# Mutations in a minibinder against a short chain dehydrogenase

The target was a short chain dehydrogenase from Actinomycetes.

Target sequence: MLLGLLADGNDPRVVTVSSANHRQGRLYFDDLSGERTYSPMRFYNQSKFANAVFGWELHRRLTAAGSPVRSLLAHPGYTATGLQTSAPVGMVKMVFGRILIPLAQTPDQGALPQLYAATAPEVESGQFFGPDGMGELRGSPKRVRLSPAAADAETGRRLWELSERLTAVRFAIE

Starting binder sequence: SEEEFKAAVKREFEFLLFFSPEQRKAIYEMSLERNKDDPDMREILEILNKMFQAYDEDDPFSPELRELLNELVKAIAR

Modelled complex:
Amino acid sequence: MLLGLLADGNDPRVVTVSSANHRQGRLYFDDLSGERTYSPMRFYNQSKFANAVFGWELHRRLTAAGSPVRSLLAHPGYTATGLQTSAPVGMVKMVFGRILIPLAQTPDQGALPQLYAATAPEVESGQFFGPDGMGELRGSPKRVRLSPAAADAETGRRLWELSERLTAVRFAIE
Amino acid sequence: SEEEFKAAVKREFEFLLFFSPEQRKAIYEMSLERNKDDPDMREILEILNKMFQAYDEDDPFSPELRELLNELVKAIAR
């Protein structure tokens, strides 16, 4: 339903947020919630990989249907939101602060890749944007590489069909 | 306390693991250059880099990683 309304709009887009960490992720269809294997990092990587798979699969389906809607991906890099450390010990905080503080972006700076994907007229469906600095940690919006695993057609089909079952919603793309 | 100090160091290392391997390499290289005149920070960064290389998400409590954590704690406390 919402995709049909978007197709009637002016310059319609869907921007899916992922992470550089999607490149380390996989879909474990038998443990999507992370209940069988406790690993917060593995679960985080899976969630970002799934977002990348979804954004790419949406792009493929919209393109095949001749839709004017563009599906794009973006990630913010590293943004200091006040959640990165809770260390109470001053020496530990000083040491790790010397590593992390120079890397941190403001929320406004971290939003730039998403904003570029949402607004720039020159972007093309299926493109992925992130910071242009070293390690994609900070900087201005730049096109970055999608993991080939995230673009796998069978993985995309499986995720799409699973999402329709879990939400009880069929995504009509024409 | 000494246990609280070690726990804090461990938590900070674990936070750094949420960066991708490519990001961790970039963090290491940029931090080394920024701290090139600080031999204590260079030692700390080298231990961290060894910890990243030793880290295995399928065996996150390896004896090697535990030894390196102890080295890191000592280097920071100095």
């Amino acid at each position: 339903m919402l995709l049909g309304l978007l197709a009637d709009g002016n310059d319609p887009r869907v921007v899916t947020v992922s992470s550089a960490n999607h490149r380390q992720g996989r879909l474990y269809f038998d443990d999507l919630s992370g209940e069988r294997t406790y690993s917060p990092m593995r679960f985080y990587n899976q969630s970002k990989f799934a977002n990348a798979v979804f954004g790419w699969e949406l792009h493929r389906r919209l393109t095949a249907a001749g839709s004017p809607v563009r599906s794009l991906l973006a990630h913010p890099g590293y943004t200091a939101t006040g959640l990165q450390t809770s260390a109470p010990v001053g020496m530990v905080k000083m040491v790790f602060g010397r590593i992390l503080i120079p890397l941190a972006q403001t929320p406004d700076q971290g939003a730039l890749p998403q904003l570029y994907a949402a607004t720039a007229p020159e972007v093309e469906s299926g493109q992925f944007f992130g910071p242009d600095g070293m390690g994609e940690l900070r900087g201005s919006p730049k096109r970055v590489r999608l993991s080939p695993a995230a673009a796998d057609a069978e993985t995309g089909r499986r995720l799409w069909e699973l999402s329709e079952r879990l939400t009880a919603v069929r995504f009509a793309i024409e | 306390s000494e246990e609280e100090f070690k726990a804090a160091v461990k938590r900070e290392f674990e936070f750094l693991l949420f960066f991708s391997p490519e990001q961790r390499k970039a963090i290491y290289e940029m931090s080394l250059e920024r701290n090139k005149d600080d031999p204590d920070m260079r030692e700390i960064l080298e231990i961290l880099n060894k910890m990243f290389q030793a880290y295995d998400e399928d065996d996150p409590f390896s004896p090697e990683l535990r030894e390196l954590l102890n080295e890191l704690v000592k280097a920071i406390a100095r």

Every structure and outcome here was predicted by computer, and none was measured in a laboratory.

## Step 1: p.Phe5Leu + p.Phe18His

In helix 1 of the starting binder, the initial parent, Phe5 rested on target Val89 and Val92, and Phe18 on target Pro40, Met41 and Tyr44. The mutations yielded a binder predicted to grip about as firmly, and were set aside. Leu5 retained Val92, while His18 retained Met41, Tyr44 and a backbone hydrogen bond to target Asn21. These surviving contacts apparently sufficed.

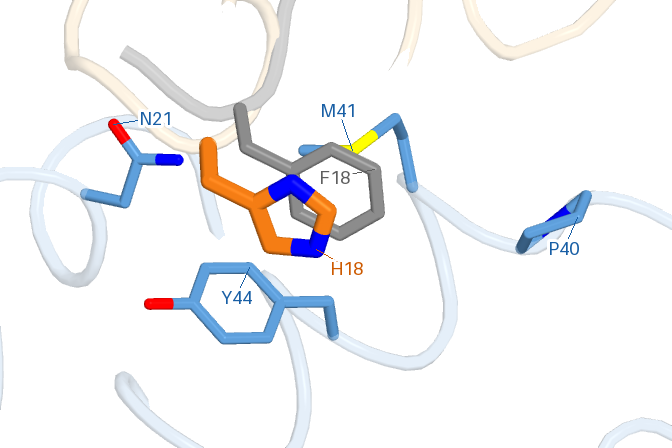
p.Phe18His, with the old side chain in gray, the new in orange, and target Asn21, Pro40, Met41 and Tyr44 in blue. The close-ups each come from a single predicted structure, whose polar contacts are dashed; some don't hold up in repeat predictions, and the text doesn't count them.

## Step 2: p.Met30Phe

Binder Met30, in helix 2, lay against target Leu103 and Met134. Introduced into the parent, phenylalanine produced no net change in predicted binding and was not adopted. The ring kept both partners and added target Pro102, suggesting room for bulk but little reward for it.

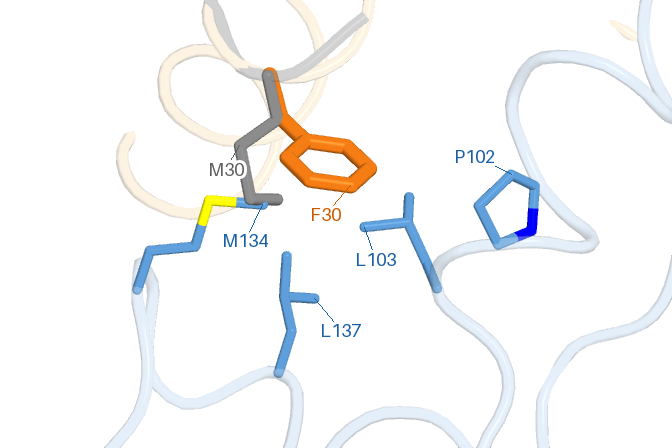
p.Met30Phe beside target Pro102, Leu103, Met134 and Leu137.

## Step 3: p.Phe5Val

Binder Phe5, which covered target Val89 and Val92, was shortened to valine. In a word, the prediction was neutral, and the parent stood. Val5 hardly reached either partner, so the ring's packing probably contributed little.

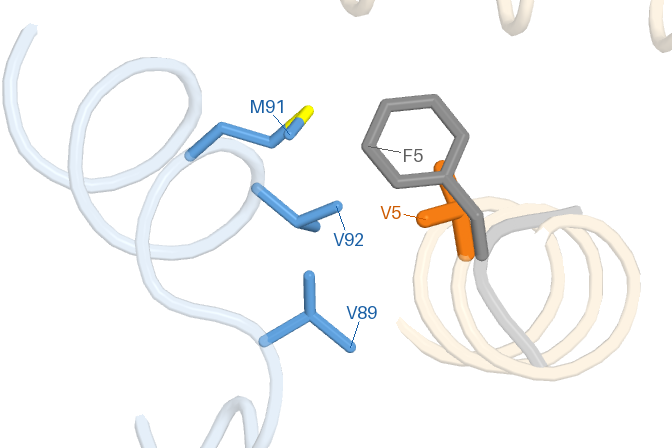
p.Phe5Val beside target Val89, Met91 and Val92.

## Step 4: p.Arg11Gln + p.Phe18Ile

In binder helix 1, Arg11 grazed target Pro88, while Phe18 met target Pro40, Met41 and Tyr44. The pair yielded a binder predicted to grip less firmly, and was discarded. Gln11 had no lasting contact, and Ile18 kept the backbone bond to target Asn21 but packed against Tyr44 alone. A branched side chain may cover this patch less well than a flat phenylalanine or histidine ring, although neither mutation was tested separately.

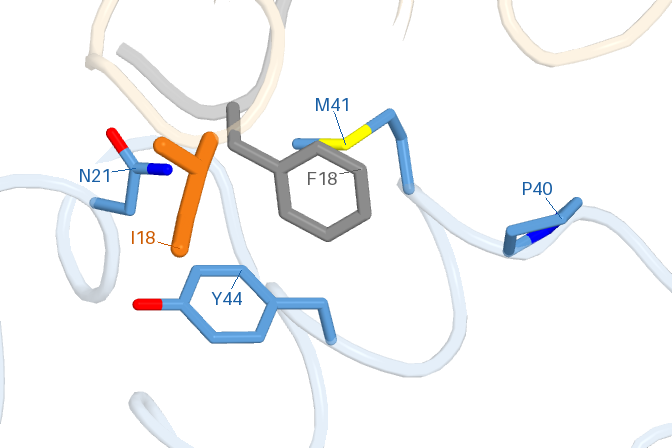
p.Phe18Ile beside target Asn21, Pro40, Met41 and Tyr44.

## Step 5: p.Phe15Tyr

Binder Phe15, in helix 1, touched target Gln84 and Leu100. Tyrosine left modelled binding essentially unchanged and was not retained. It kept Leu100 and exchanged Gln84 for target Leu83, apparently an even trade.

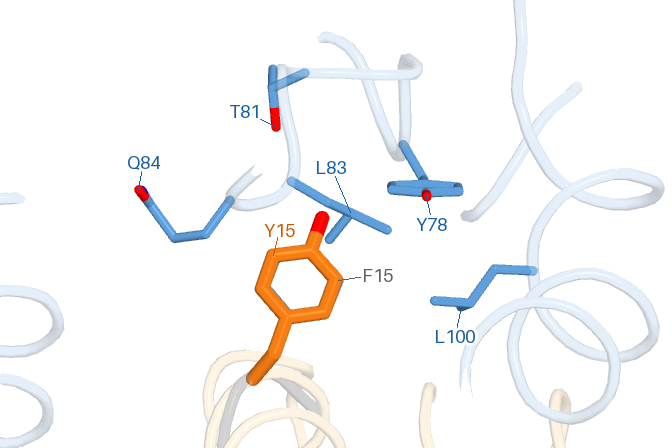
p.Phe15Tyr beside target Tyr78, Thr81, Leu83, Gln84 and Leu100.

## Step 6: p.Met30Gln + p.Ile76Leu

Binder Met30 contacted target Leu103 and Met134, and Ile76, in helix 4, contacted target Met91, Val95 and Phe96. The computed verdict was neutral, leaving the parent in place. Gln30 held only Met134 and Leu76 only Val95, which suggested that the lost hydrophobic contacts were dispensable.

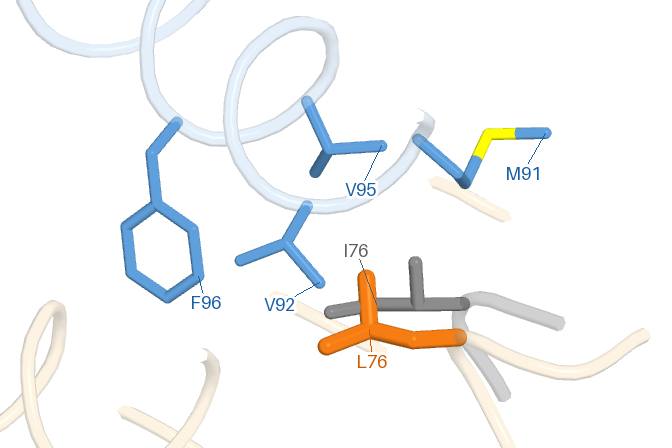
p.Ile76Leu beside target Met91, Val92, Val95 and Phe96.

## Step 7: p.Ser20Thr + p.Asp58Thr

In the binder's loops, Ser20 formed a backbone hydrogen bond to target Asn21, and Asp58 a salt bridge with target Arg42. The resulting binder was predicted to hold about as firmly as the parent, which remained. Thr20 nestled against target Ala20, Asn21 and Gln24, while Thr58 lost the bridge. A gain and a loss may have cancelled, or both may have been unimportant.

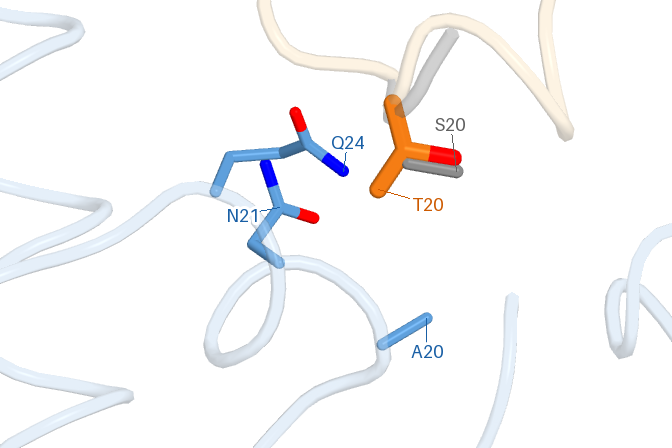
p.Ser20Thr beside target Ala20, Asn21 and Gln24.

## Step 8: p.Ala8Ser + p.Ser20Thr

Binder Ala8, in helix 1, sat on target Val92, and binder Ser20 was hydrogen-bonded to target Asn21. Together the mutations produced a gain in predicted binding, and this design became the parent. Ser8 still touched Val92, and Thr20 again met target Ala20, Asn21 and Gln24. Threonine's extra methyl group plausibly improved the fit, but no variant isolated either mutation.

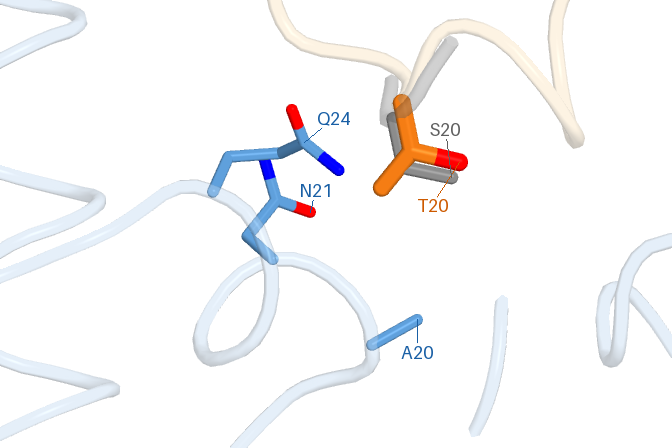
p.Ser20Thr beside target Ala20, Asn21 and Gln24.

## Step 9: p.Phe13Met

Binder Phe13, in helix 1, only brushed target Phe96. The prediction for methionine was far worse, and phenylalanine stayed. Met13 made no persistent target contact. Although some packing appeared elsewhere, binder Phe5 and Ser8 lost target Val92, and Thr20 lost target Gln24. The ring may have braced the binder's own fold, positioning helix 1 for its neighbors.

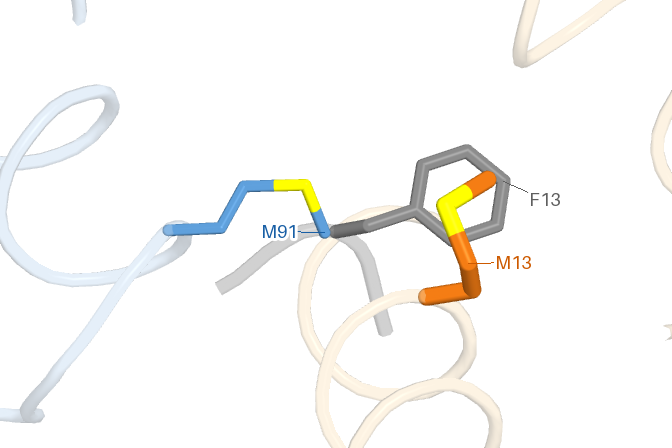
p.Phe13Met with target Met91.

## Step 10: p.Asp38Glu

Binder Asp38, in a loop, formed a salt bridge with target Arg98. Glutamate yielded a binder expected to grip just as firmly, and was not kept. The longer side chain preserved the charge but scarcely met Arg98, implying that this bridge added little.

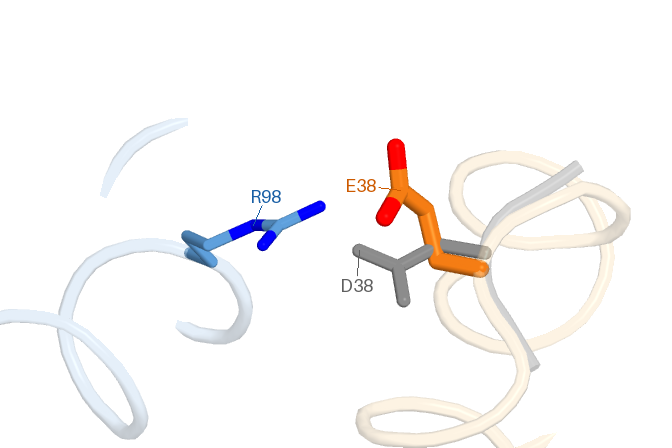
p.Asp38Glu beside target Arg98.

## Step 11: p.Phe15Arg

In this parent, binder Phe15 leaned on target Leu83 and Leu100. Arginine produced a gain in computed binding and was carried forward. Arg15 had no stable partner on the target, so the contacts did not explain the gain. A charged side chain might simply suit a partly exposed position better than either aromatic ring.

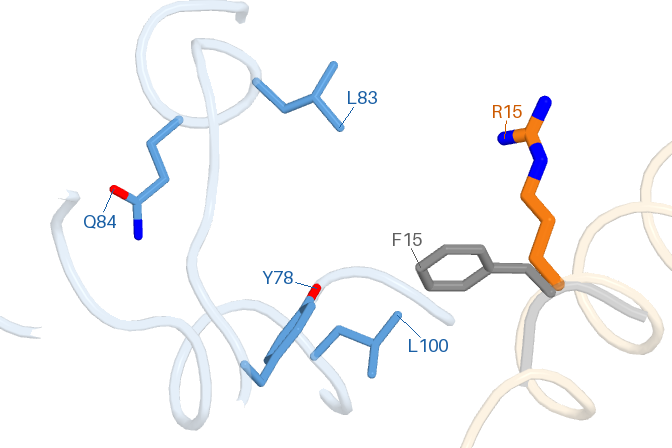
p.Phe15Arg with target Tyr78, Leu83, Gln84 and Leu100.

## Step 12: p.Phe19Tyr

Binder Phe19, in the loop after helix 1, sat among target Tyr78, Leu100 and Leu137. The modelled verdict on tyrosine was far worse, and it was rejected. Tyr19 lost Leu100, and binder Ile27 lost target Leu137. A hydroxyl is costly to bury without a hydrogen-bond partner, and this largely hydrophobic site probably could not accommodate it.

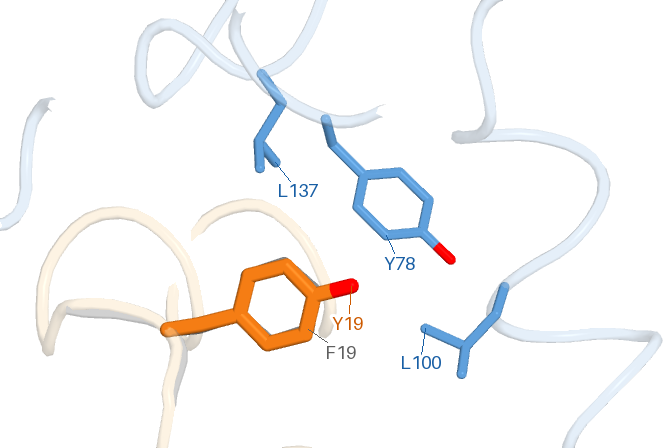
p.Phe19Tyr beside target Tyr78, Leu100 and Leu137.

## Step 13: p.Glu29Ile

Binder Glu29, in helix 2, made only glancing contact with target Met134. Isoleucine yielded a binder predicted to grip more firmly, which became the parent. Ile29 settled against Met134, whose nonpolar side chain presumably preferred a hydrocarbon neighbor to a carboxylate.

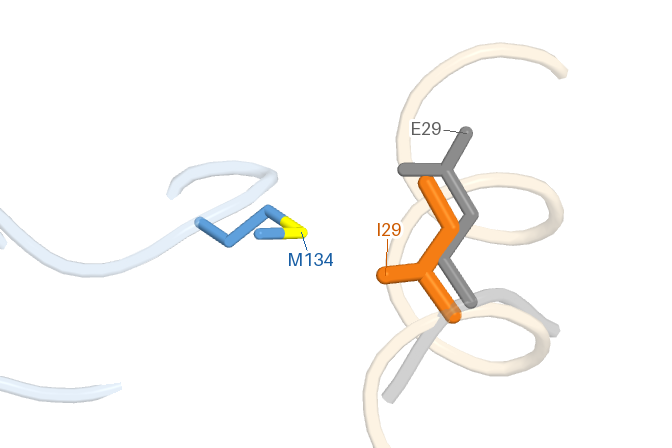
p.Glu29Ile beside target Met134.

## Step 14: p.Phe61Met

Binder Phe61 occupied a loop without regular target contact. Methionine produced no net change in predicted binding, and the parent was retained. Met61 likewise found no partner, consistent with a position outside the interface. Hydrogen bonds from binder Gln23 to target Gly135 and from binder Glu57 to target Ser39 disappeared without evident cost.

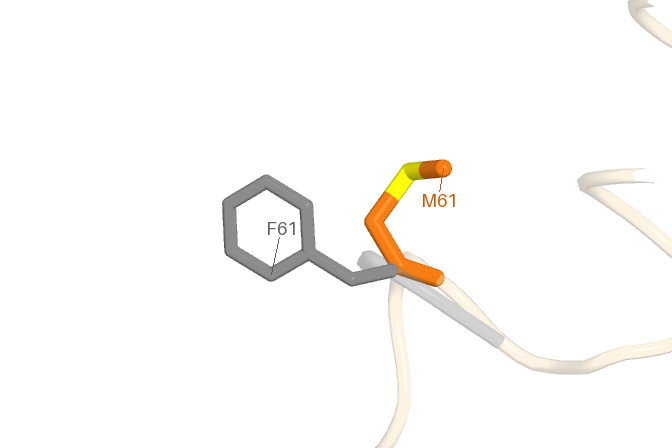
p.Phe61Met, with no target residue near enough to be drawn.

## Step 15: p.Ser31Phe

Binder Ser31, in helix 2, just reached target Ile99. In short, the prediction was far worse, and serine stayed. Phe31 pressed against target Ile99, Pro102 and Leu103, but binder Ile29 lost target Met134 and binder Glu57 lost its bond to target Ser39. Despite adding contacts, the large ring may have wedged helix 2 out of its preferred position.

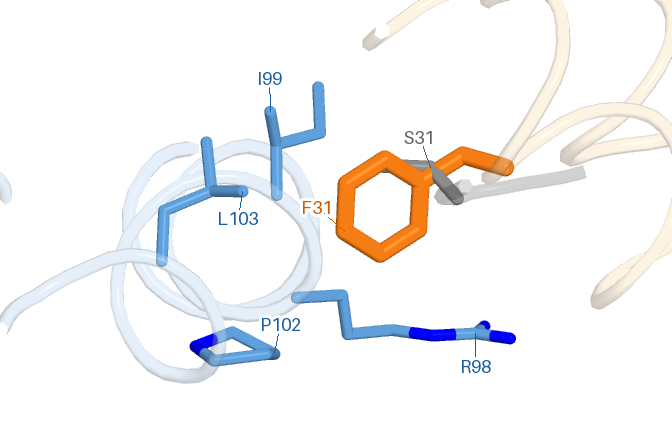
p.Ser31Phe beside target Arg98, Ile99, Pro102 and Leu103.

## Step 16: p.Ser8Trp + p.Leu16Gly

In binder helix 1, Ser8 touched target Val92, and Leu16 lay on target Phe96 and Leu100. The pair yielded a binder predicted to grip far less firmly, and was dropped. Trp8 met target Pro88 instead of Val92, and Gly16 kept neither of leucine's contacts. Glycine probably left a hydrophobic gap and loosened the helix, though tryptophan's bulk could also have contributed.

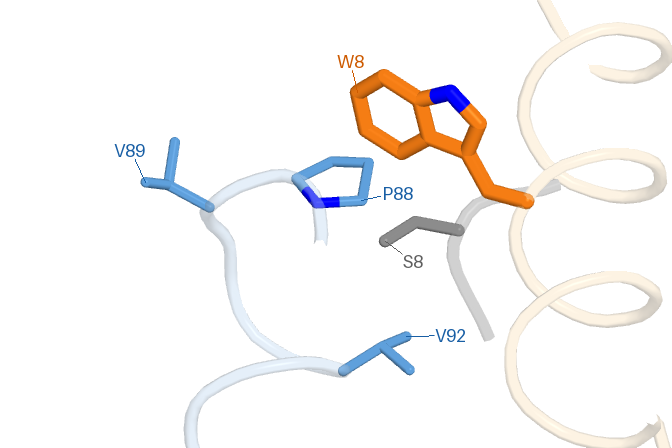
p.Ser8Trp beside target Pro88, Val89 and Val92.

## The resulting design

The best design carried p.Ala8Ser + p.Phe15Arg + p.Ser20Thr + p.Glu29Ile. It was predicted to bind far better than the starting binder, with a confidently modelled interface.

Final binder sequence: SEEEFKASVKREFERLLFFTPEQRKAIYIMSLERNKDDPDMREILEILNKMFQAYDEDDPFSPELRELLNELVKAIAR

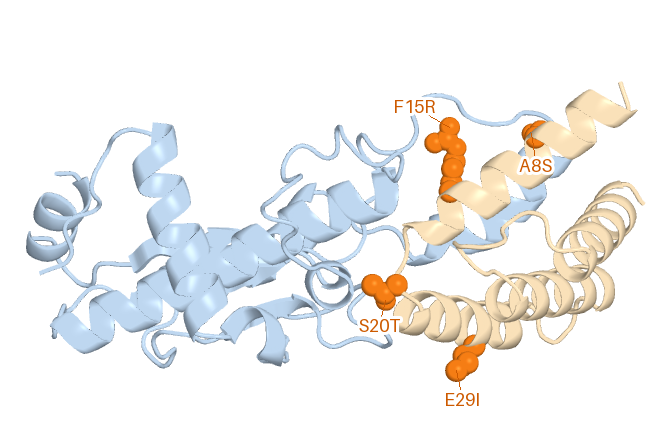
The final complex, with the target in pale blue, the binder in pale orange and the mutated side chains as orange spheres.

## What this target wants from a binder

The predictions favored a mainly hydrophobic interface. Binder Leu16 covered target Phe96 and Leu100, and binder Phe19 fitted among target Tyr78, Leu100 and Leu137. A flat ring appeared to suit binder position 18, against target Met41 and Tyr44. Binder helix 3 supplied further nonpolar packing on target Val95, Phe96 and Ile99, but was never varied.

Elsewhere on the binder, the predictions favored nonpolar isoleucine at 29 beside target Met134, arginine over an aromatic ring at 15, and serine at 8 together with threonine at 20. Binder positions 5, 30, 38, 61 and 76 tolerated the replacements tried, and neither the salt bridge to target Arg98 nor those to target Arg42 appeared essential.

The binder changes to avoid, by these predictions, were a hydroxyl on Phe19, a bulky ring at 31, methionine in place of the seemingly structural Phe13, and the pairs p.Arg11Gln + p.Phe18Ile and p.Ser8Trp + p.Leu16Gly.